The target was an RNA-binding protein from Bacteroidota.

Target sequence: MRRSKGQPIGEVIKELLKNYDITSKFNEAHIITSWDKLMGPSVTKYTVKIEVEKRILFVKLSNAALKQELSYARQKIKKMLNDEVGEEVLLDVRIY

Starting minibinder: MSEEEMKEVIVFILKRVLPNLESEKEVEEIADALFSEAKKYRQDGSIKEAFKELLEFMLEFFAPVLSEETKEVIRSMIRELS

A model of the two together, with the target as the first chain:
Amino acid sequence: MRRSKGQPIGEVIKELLKNYDITSKFNEAHIITSWDKLMGPSVTKYTVKIEVEKRILFVKLSNAALKQELSYARQKIKKMLNDEVGEEVLLDVRIY
Amino acid sequence: MSEEEMKEVIVFILKRVLPNLESEKEVEEIADALFSEAKKYRQDGSIKEAFKELLEFMLEFFAPVLSEETKEVIRSMIRELS
Repeated sequence: MRRSKGQPIGEVIKELLKNYDITSKFNEAHIITSWDKLMGPSVTKYTVKIEVEKRILFVKLSNAALKQELSYARQKIKKMLNDEVGEEVLLDVRIY
Repeated sequence: MSEEEMKEVIVFILKRVLPNLESEKEVEEIADALFSEAKKYRQDGSIKEAFKELLEFMLEFFAPVLSEETKEVIRSMIRELS
């Protein structure tokens, strides 16, 4: 059966990507790219590991003072990253 | 450009979008599905136009996670197909 008339190819492809769970994986990659962009080199040079799992951002930092500071800012970081992606990808941020 | 070469380009882009995909087989399956869907949309049978439209979509949709170098490669291919 043909796709509905008037539906752009982009809408059809978006639905396919959603069905393969690619949109979710892309949003996670977008979060990680946004960390590098928004936090800047003074933070990212101390970022040892960064990953998203079950809508939680886990960030391992090699600097204890930065660890403490960013841990207090977790909700602000969450909002900033979600806003940059344009979707509520993250439910929580954890600094360790 | 053969259909196999077109699929390899789609795989190339997907690998740069989805660095946490572990399986080559999974990436190839997704590329096949994307290309197949784009071809269905082109009822006139134009493989070239289907591929071009898919590249245009992927460039725009995945832009936030693609490097400028990769984006320029895709733009160059789109221009060549035009």

Every structure and effect here was computed, by modelling and comparing interfaces, rather than measured.

## Mutant 1: L18N and E37F

Together, L18N and E37F sharply reduced predicted binding. Binder Leu18, in a loop, had rested on target Ile22 and Lys25, while Glu37, on helix 2, had met target Val12, Ile13 and Leu16. The mutant could not be placed reliably, and neither substitution could be blamed alone. The starting design remained the baseline.

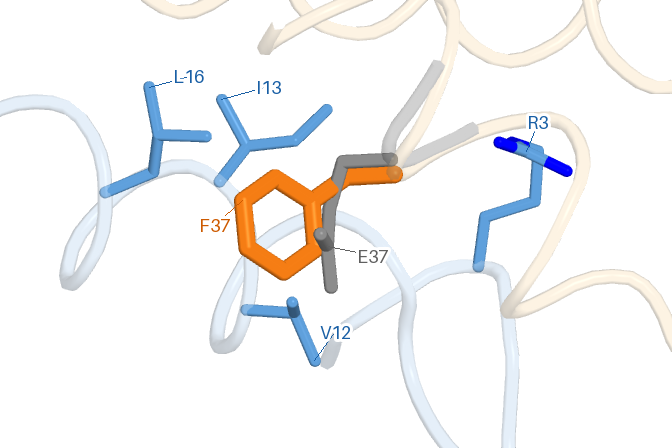
E37F, with the old side chain gray, the new one orange, and target Arg3, Val12, Ile13 and Leu16 blue. Only one of the repeated predictions is pictured each time, with dashes for its possible hydrogen bonds; the text goes by what most predictions agree on, which may be fewer bonds.

## Mutant 2: Y41P and F61Q

With Y41P and F61Q, computed binding went far down. Binder Tyr41 had hydrogen-bonded to the target backbone at Gln7 and Ile9, and Phe61, on helix 3, had covered target Lys14 and Leu17. No dependable complex emerged. Proline may have disrupted helix 2, and glutamine offered less hydrophobic surface.

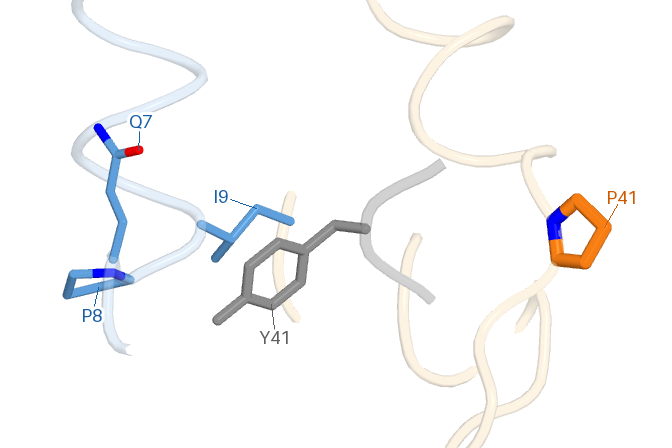
Y41P overlaid on the earlier design's pose, beside target Gln7, Pro8 and Ile9.

## Mutant 3: V17A

V17A was predicted to boost binding and became the baseline. On binder helix 1, valine had grazed target Phe26 and Ala29; alanine grazed only Ala29. Nearby, binder Leu18 gained target Phe26, and binder Asn20 met target Lys25, hydrogen-bonding to its backbone. Binder Leu21, Glu29 and Phe62 each lost a contact. The smaller side chain perhaps let the adjoining loop settle more favorably.

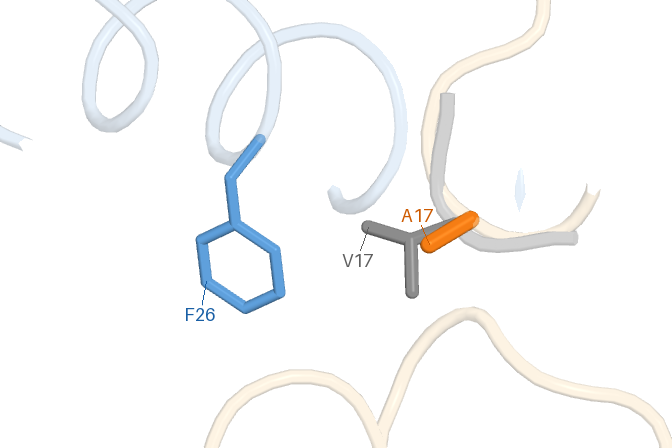
V17A beside target Phe26.

## Mutant 4: Y41D and V65W

The pair Y41D and V65W ranked far worse, leaving the binder's placement uncertain. Binder Tyr41 had lain against target Arg3, Gln7, Pro8 and Ile9, and loop residue Val65 against target Phe26, Ala29 and His30. Trading a ring for a short, charged group may have hurt, as may tryptophan's bulk.

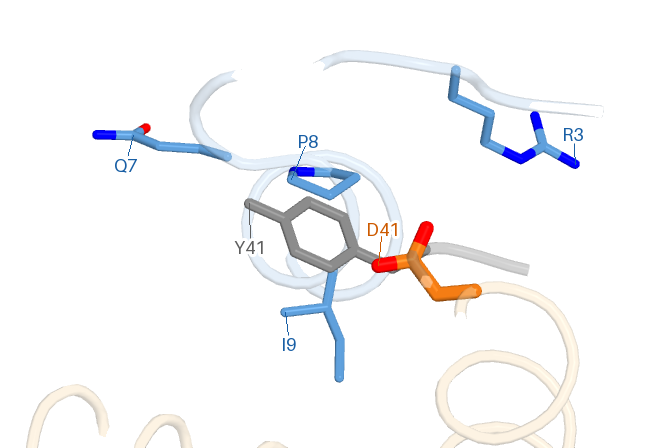
Y41D with target Arg3, Gln7, Pro8 and Ile9.

## Mutant 5: N20Y and Y41A

After N20Y and Y41A, the modelled interaction got weaker, and its geometry was unresolved. Binder Asn20, in a loop, had hydrogen-bonded to target Lys25 and Glu28. Tyrosine might have fitted poorly there, while alanine lacked the ring that had reached target Pro8 and Ile9.

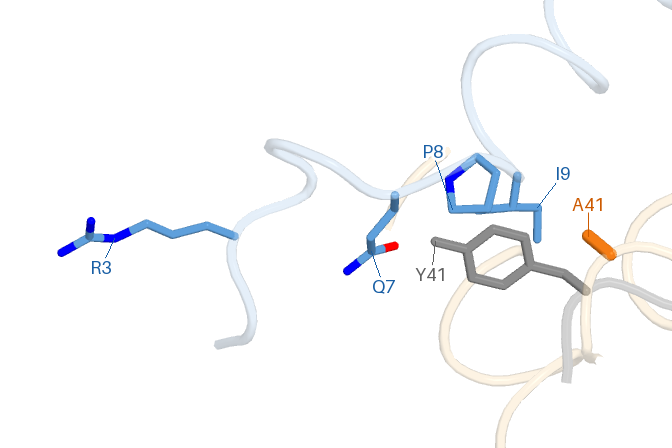
Y41A near target Arg3, Gln7, Pro8 and Ile9.

## Mutant 6: E53Y and F62H

E53Y and F62H were predicted to diminish binding greatly. On binder helix 3, Glu53 had only brushed target Ile9, whereas Phe62 had sat against target Ile22 and Phe26. Histidine may have been too polar for that patch, but there was no trustworthy arrangement to inspect.

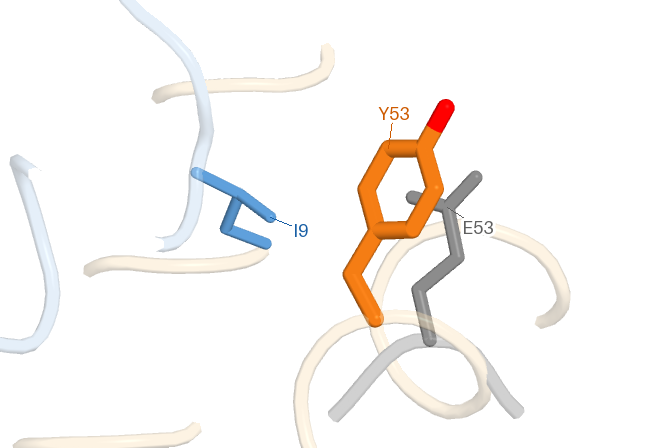
E53Y beside target Ile9.

## Mutant 7: E37L and F62Y

Combining E37L with F62Y sent computed binding steeply down, with no clear docking position. Leucine looked compatible with target Val12, Ile13 and Leu16, though it removed a charge. Tyrosine added a hydroxyl, possibly costly to bury near target Ile22 and Phe26. Their effects were not separated.

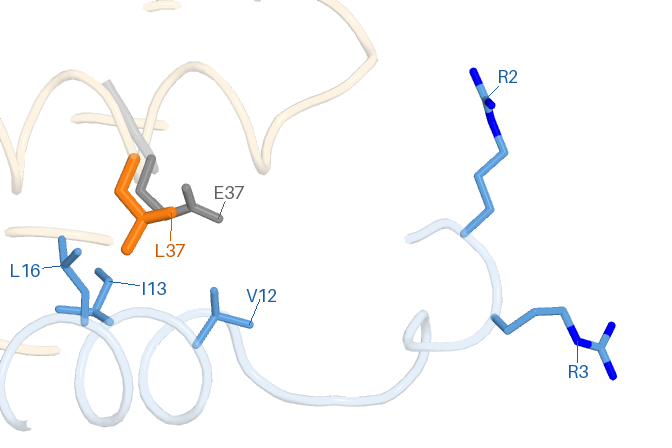
E37L with target Arg2, Arg3, Val12, Ile13 and Leu16.

## Mutant 8: Y41F

Y41F left predicted binding essentially unchanged, and the baseline kept tyrosine. Phenylalanine gave up the hydrogen bonds to target Arg3, Gln7 and Ile9, yet still touched Pro8 and Ile9 and added Val12. Binder Glu37 also lost target Ile13. The ring, then, seemed to matter more than its hydroxyl.

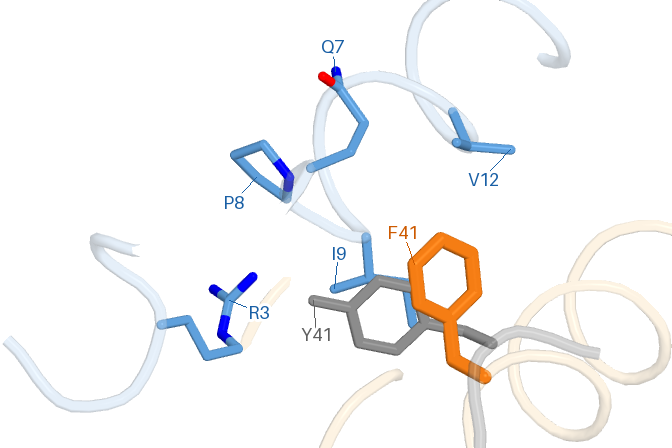
Y41F among target Arg3, Gln7, Pro8, Ile9 and Val12.

## Mutant 9: F62D

On its own, F62D made the modelled interaction much weaker. The binder's ring had leaned on target Ile22 and Phe26, and without it no reliable fit appeared. Aspartate probably suited those hydrophobic neighbors badly, since a charge is costly to take out of water.

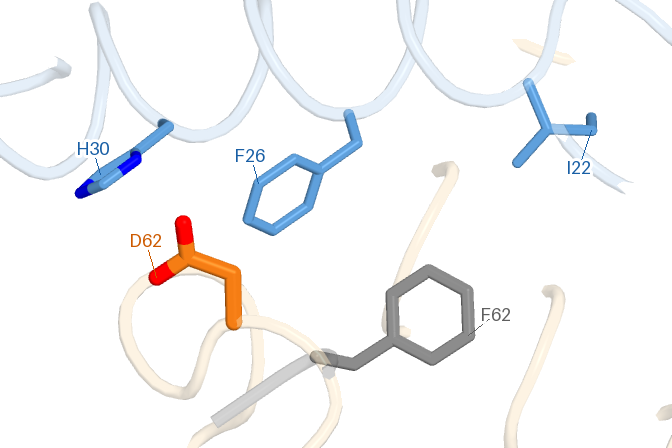
F62D superimposed on the earlier design's pose, with target Ile22, Phe26 and His30.

## Mutant 10: L54K

The L54K mutant ranked far worse and could not be positioned with confidence. Binder Leu54, on helix 3, had merely skimmed target Ile13, too light a contact to explain the drop. Lysine may instead have disturbed the binder's own hydrophobic packing.

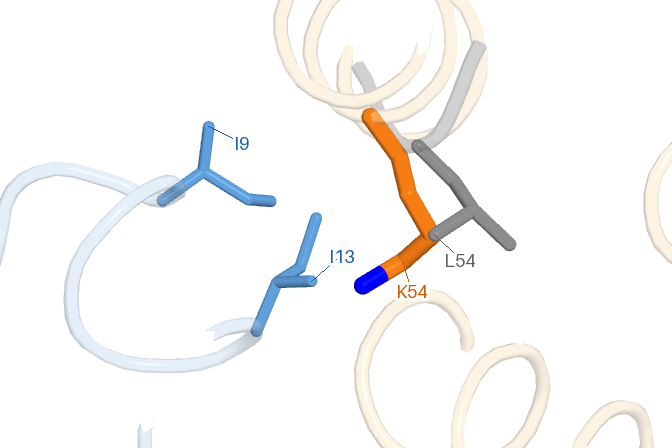
L54K near target Ile9 and Ile13.

## Mutant 11: A17Y

With A17Y, predicted binding was greatly reduced. Binder Ala17 had just reached target Ala29; tyrosine's contacts remained uncertain. Alanine had now outranked both valine and tyrosine, suggesting that there was little room here.

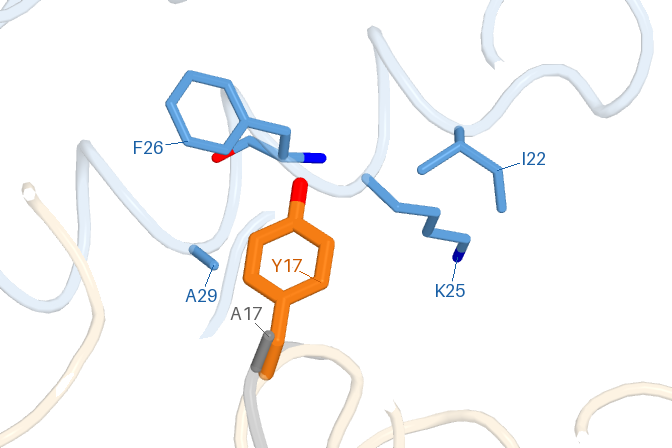
A17Y with target Ile22, Lys25, Phe26 and Ala29.

## Mutant 12: E37D and F57I

Under E37D and F57I, computed binding went down. Binder Phe57, on helix 3, had spanned target Gly10, Ile13, Lys14 and Leu17. Isoleucine might have covered less of that surface, and aspartate had less reach than glutamate, but the new complex was too uncertain to confirm either explanation.

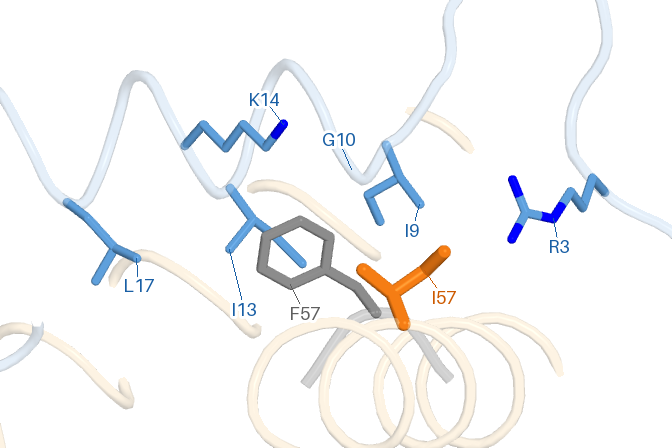
F57I facing target Gly10, Ile13, Lys14 and Leu17.

## Mutant 13: N20S and E37P

N20S plus E37P ranked worse and yielded no convincing placement. Serine may have missed asparagine's hydrogen bonds to target Lys25 and Glu28. Proline, lacking a backbone amide hydrogen, may have distorted binder helix 2 opposite target Val12, Ile13 and Leu16.

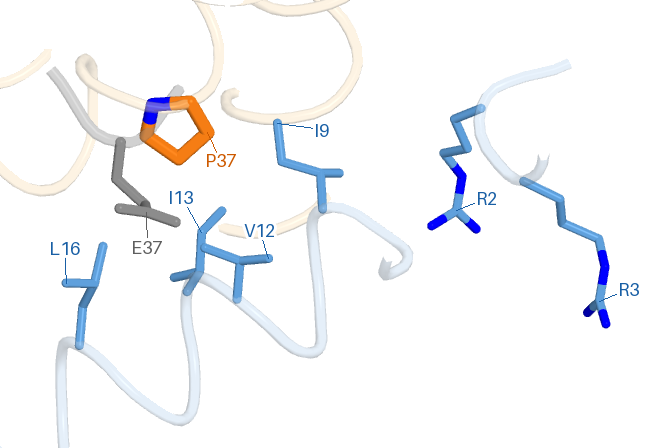
E37P near target Ile9, Val12, Ile13 and Leu16.

## Mutant 14: E37Y and F61N

Introducing E37Y and F61N weakened the modelled interaction severely, leaving the new contacts unknown. In the baseline, binder Phe61 had bridged target Leu17 and Phe26. Small, polar asparagine seemed a poor replacement, although tyrosine could also have crowded the target helix around Val12.

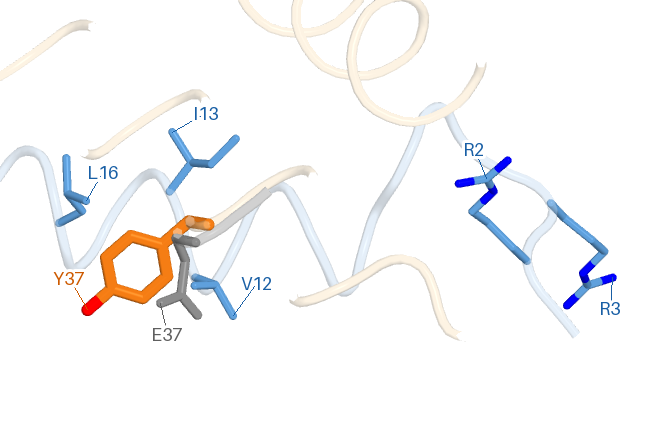
E37Y beside target Arg2, Arg3, Val12, Ile13 and Leu16.

## Mutant 15: I30V and K48R

With I30V and K48R, predicted binding was improved, and both entered the baseline. On binder helix 2, Val30 touched target Tyr20 and Ile22, just as isoleucine had. Binder position 48, on helix 3, made no lasting target contact before or after. The contacts did not explain the gain.

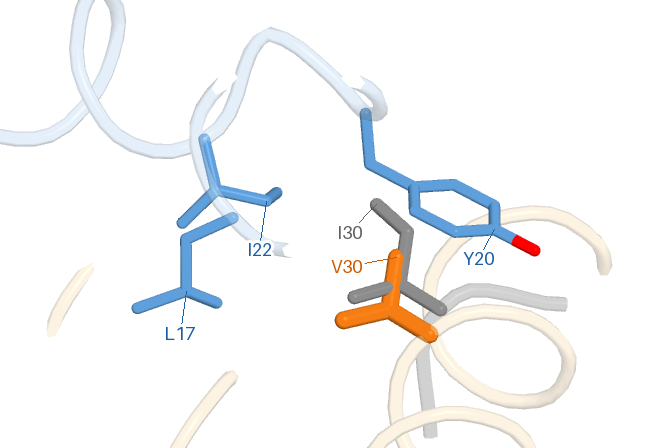
I30V with target Leu17, Tyr20 and Ile22.

## Mutant 16: A17V and E53S

A17V and E53S were predicted to diminish binding sharply. Binder Val17 again grazed target Phe26, and binder Phe62 regained target Leu17, but the binder's Leu18 and Asn20 lost target Phe26 and Lys25, respectively. This reversal fitted the idea of crowding by valine. However, binder Ser53 also gave up a faint contact with target Ile9 and may have contributed.

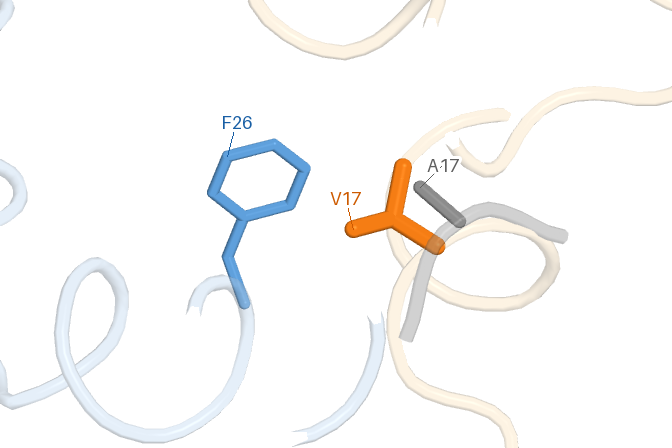
A17V next to target Phe26.

## Mutant 17: L21Y and E22L

After L21Y and E22L, computed binding went up, and the baseline took on both loop substitutions. Binder Leu21 had touched target Ile22; Tyr21 instead lay against target Lys25 and Ala29. Binder Leu22 reached target Ile22 and Lys25, where glutamate had made no stable contact.

Elsewhere, binder Leu54 settled onto target Ile13 and binder Phe61 onto target Thr23. The added packing apparently outweighed the loss of binder Asn20's hydrogen bonds to target Lys25 and Glu28.

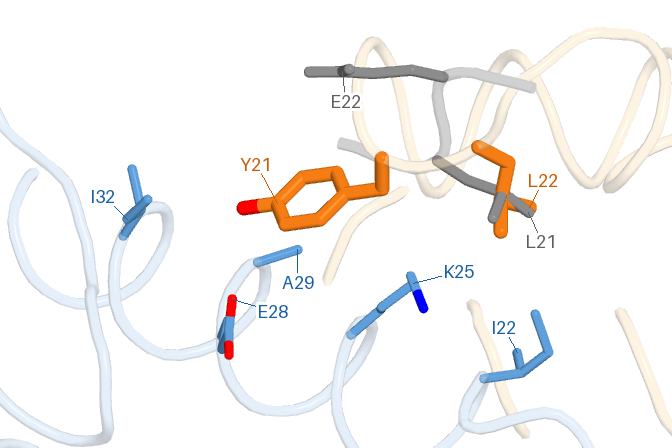
L21Y and E22L with target Ile22, Lys25, Glu28, Ala29 and Ile32.

## Mutant 18: L34I and E53L

The L34I and E53L mutant ranked about the same, so the baseline stood. On binder helix 2, Ile34 kept target Leu16 and Leu17 but lost Ile13, while binder Leu53 made fuller contact with target Ile9. The effects may have cancelled, or both may have been small.

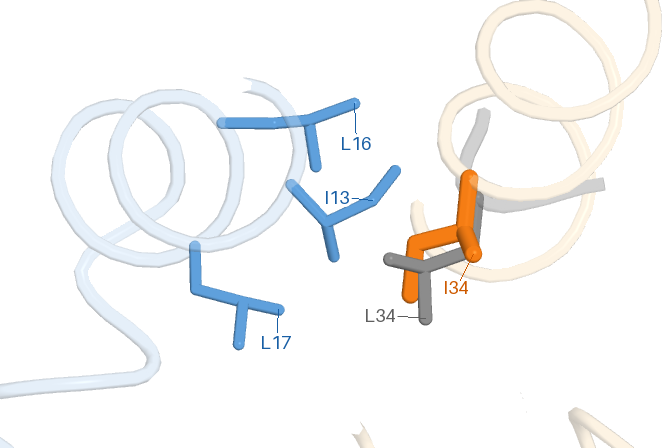
L34I against target Ile13, Leu16 and Leu17.

## What the predictions favored

The best design carried V17A, L21Y, E22L, I30V and K48R. It ranked far better than the start, with a confidently predicted interface.

Final sequence: MSEEEMKEVIVFILKRALPNYLSEKEVEEVADALFSEAKKYRQDGSIREAFKELLEFMLEFFAPVLSEETKEVIRSMIRELS

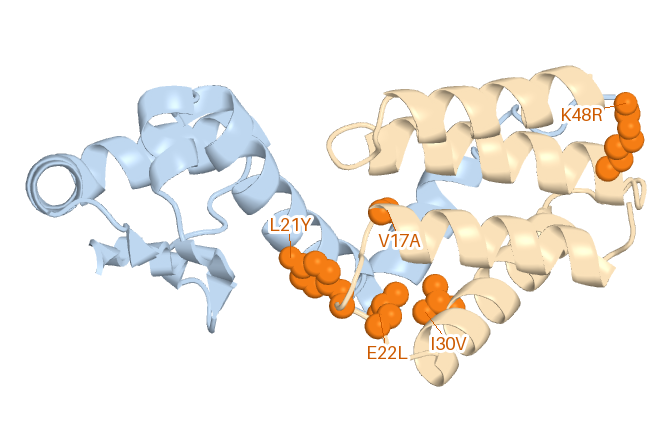
The whole final complex, with the target pale blue, the binder pale orange and side chains that differ from the start as orange spheres.

The predictions favored a largely hydrophobic binder face. Binder Leu34, Leu54 and Phe57 covered the patch around target Ile13 and Leu17, flanked by Val30 and Ala33 at target Tyr20. Binder Phe61, Phe62, Pro64 and Val65 gathered around target Phe26, and binder Leu18, Tyr21 and Leu22 around target Lys25. Binder position 17 did best with small alanine, and position 41 with an aromatic ring, tyrosine or phenylalanine, against target Pro8 and Ile9.

The clearest things to avoid in the binder were bulk at 17, lysine at 54 and aspartate at 62. More tentatively, because the evidence came from paired substitutions, the predictions favored keeping Glu37, keeping polar side chains away from 18 and 61, and keeping proline out of helix 2.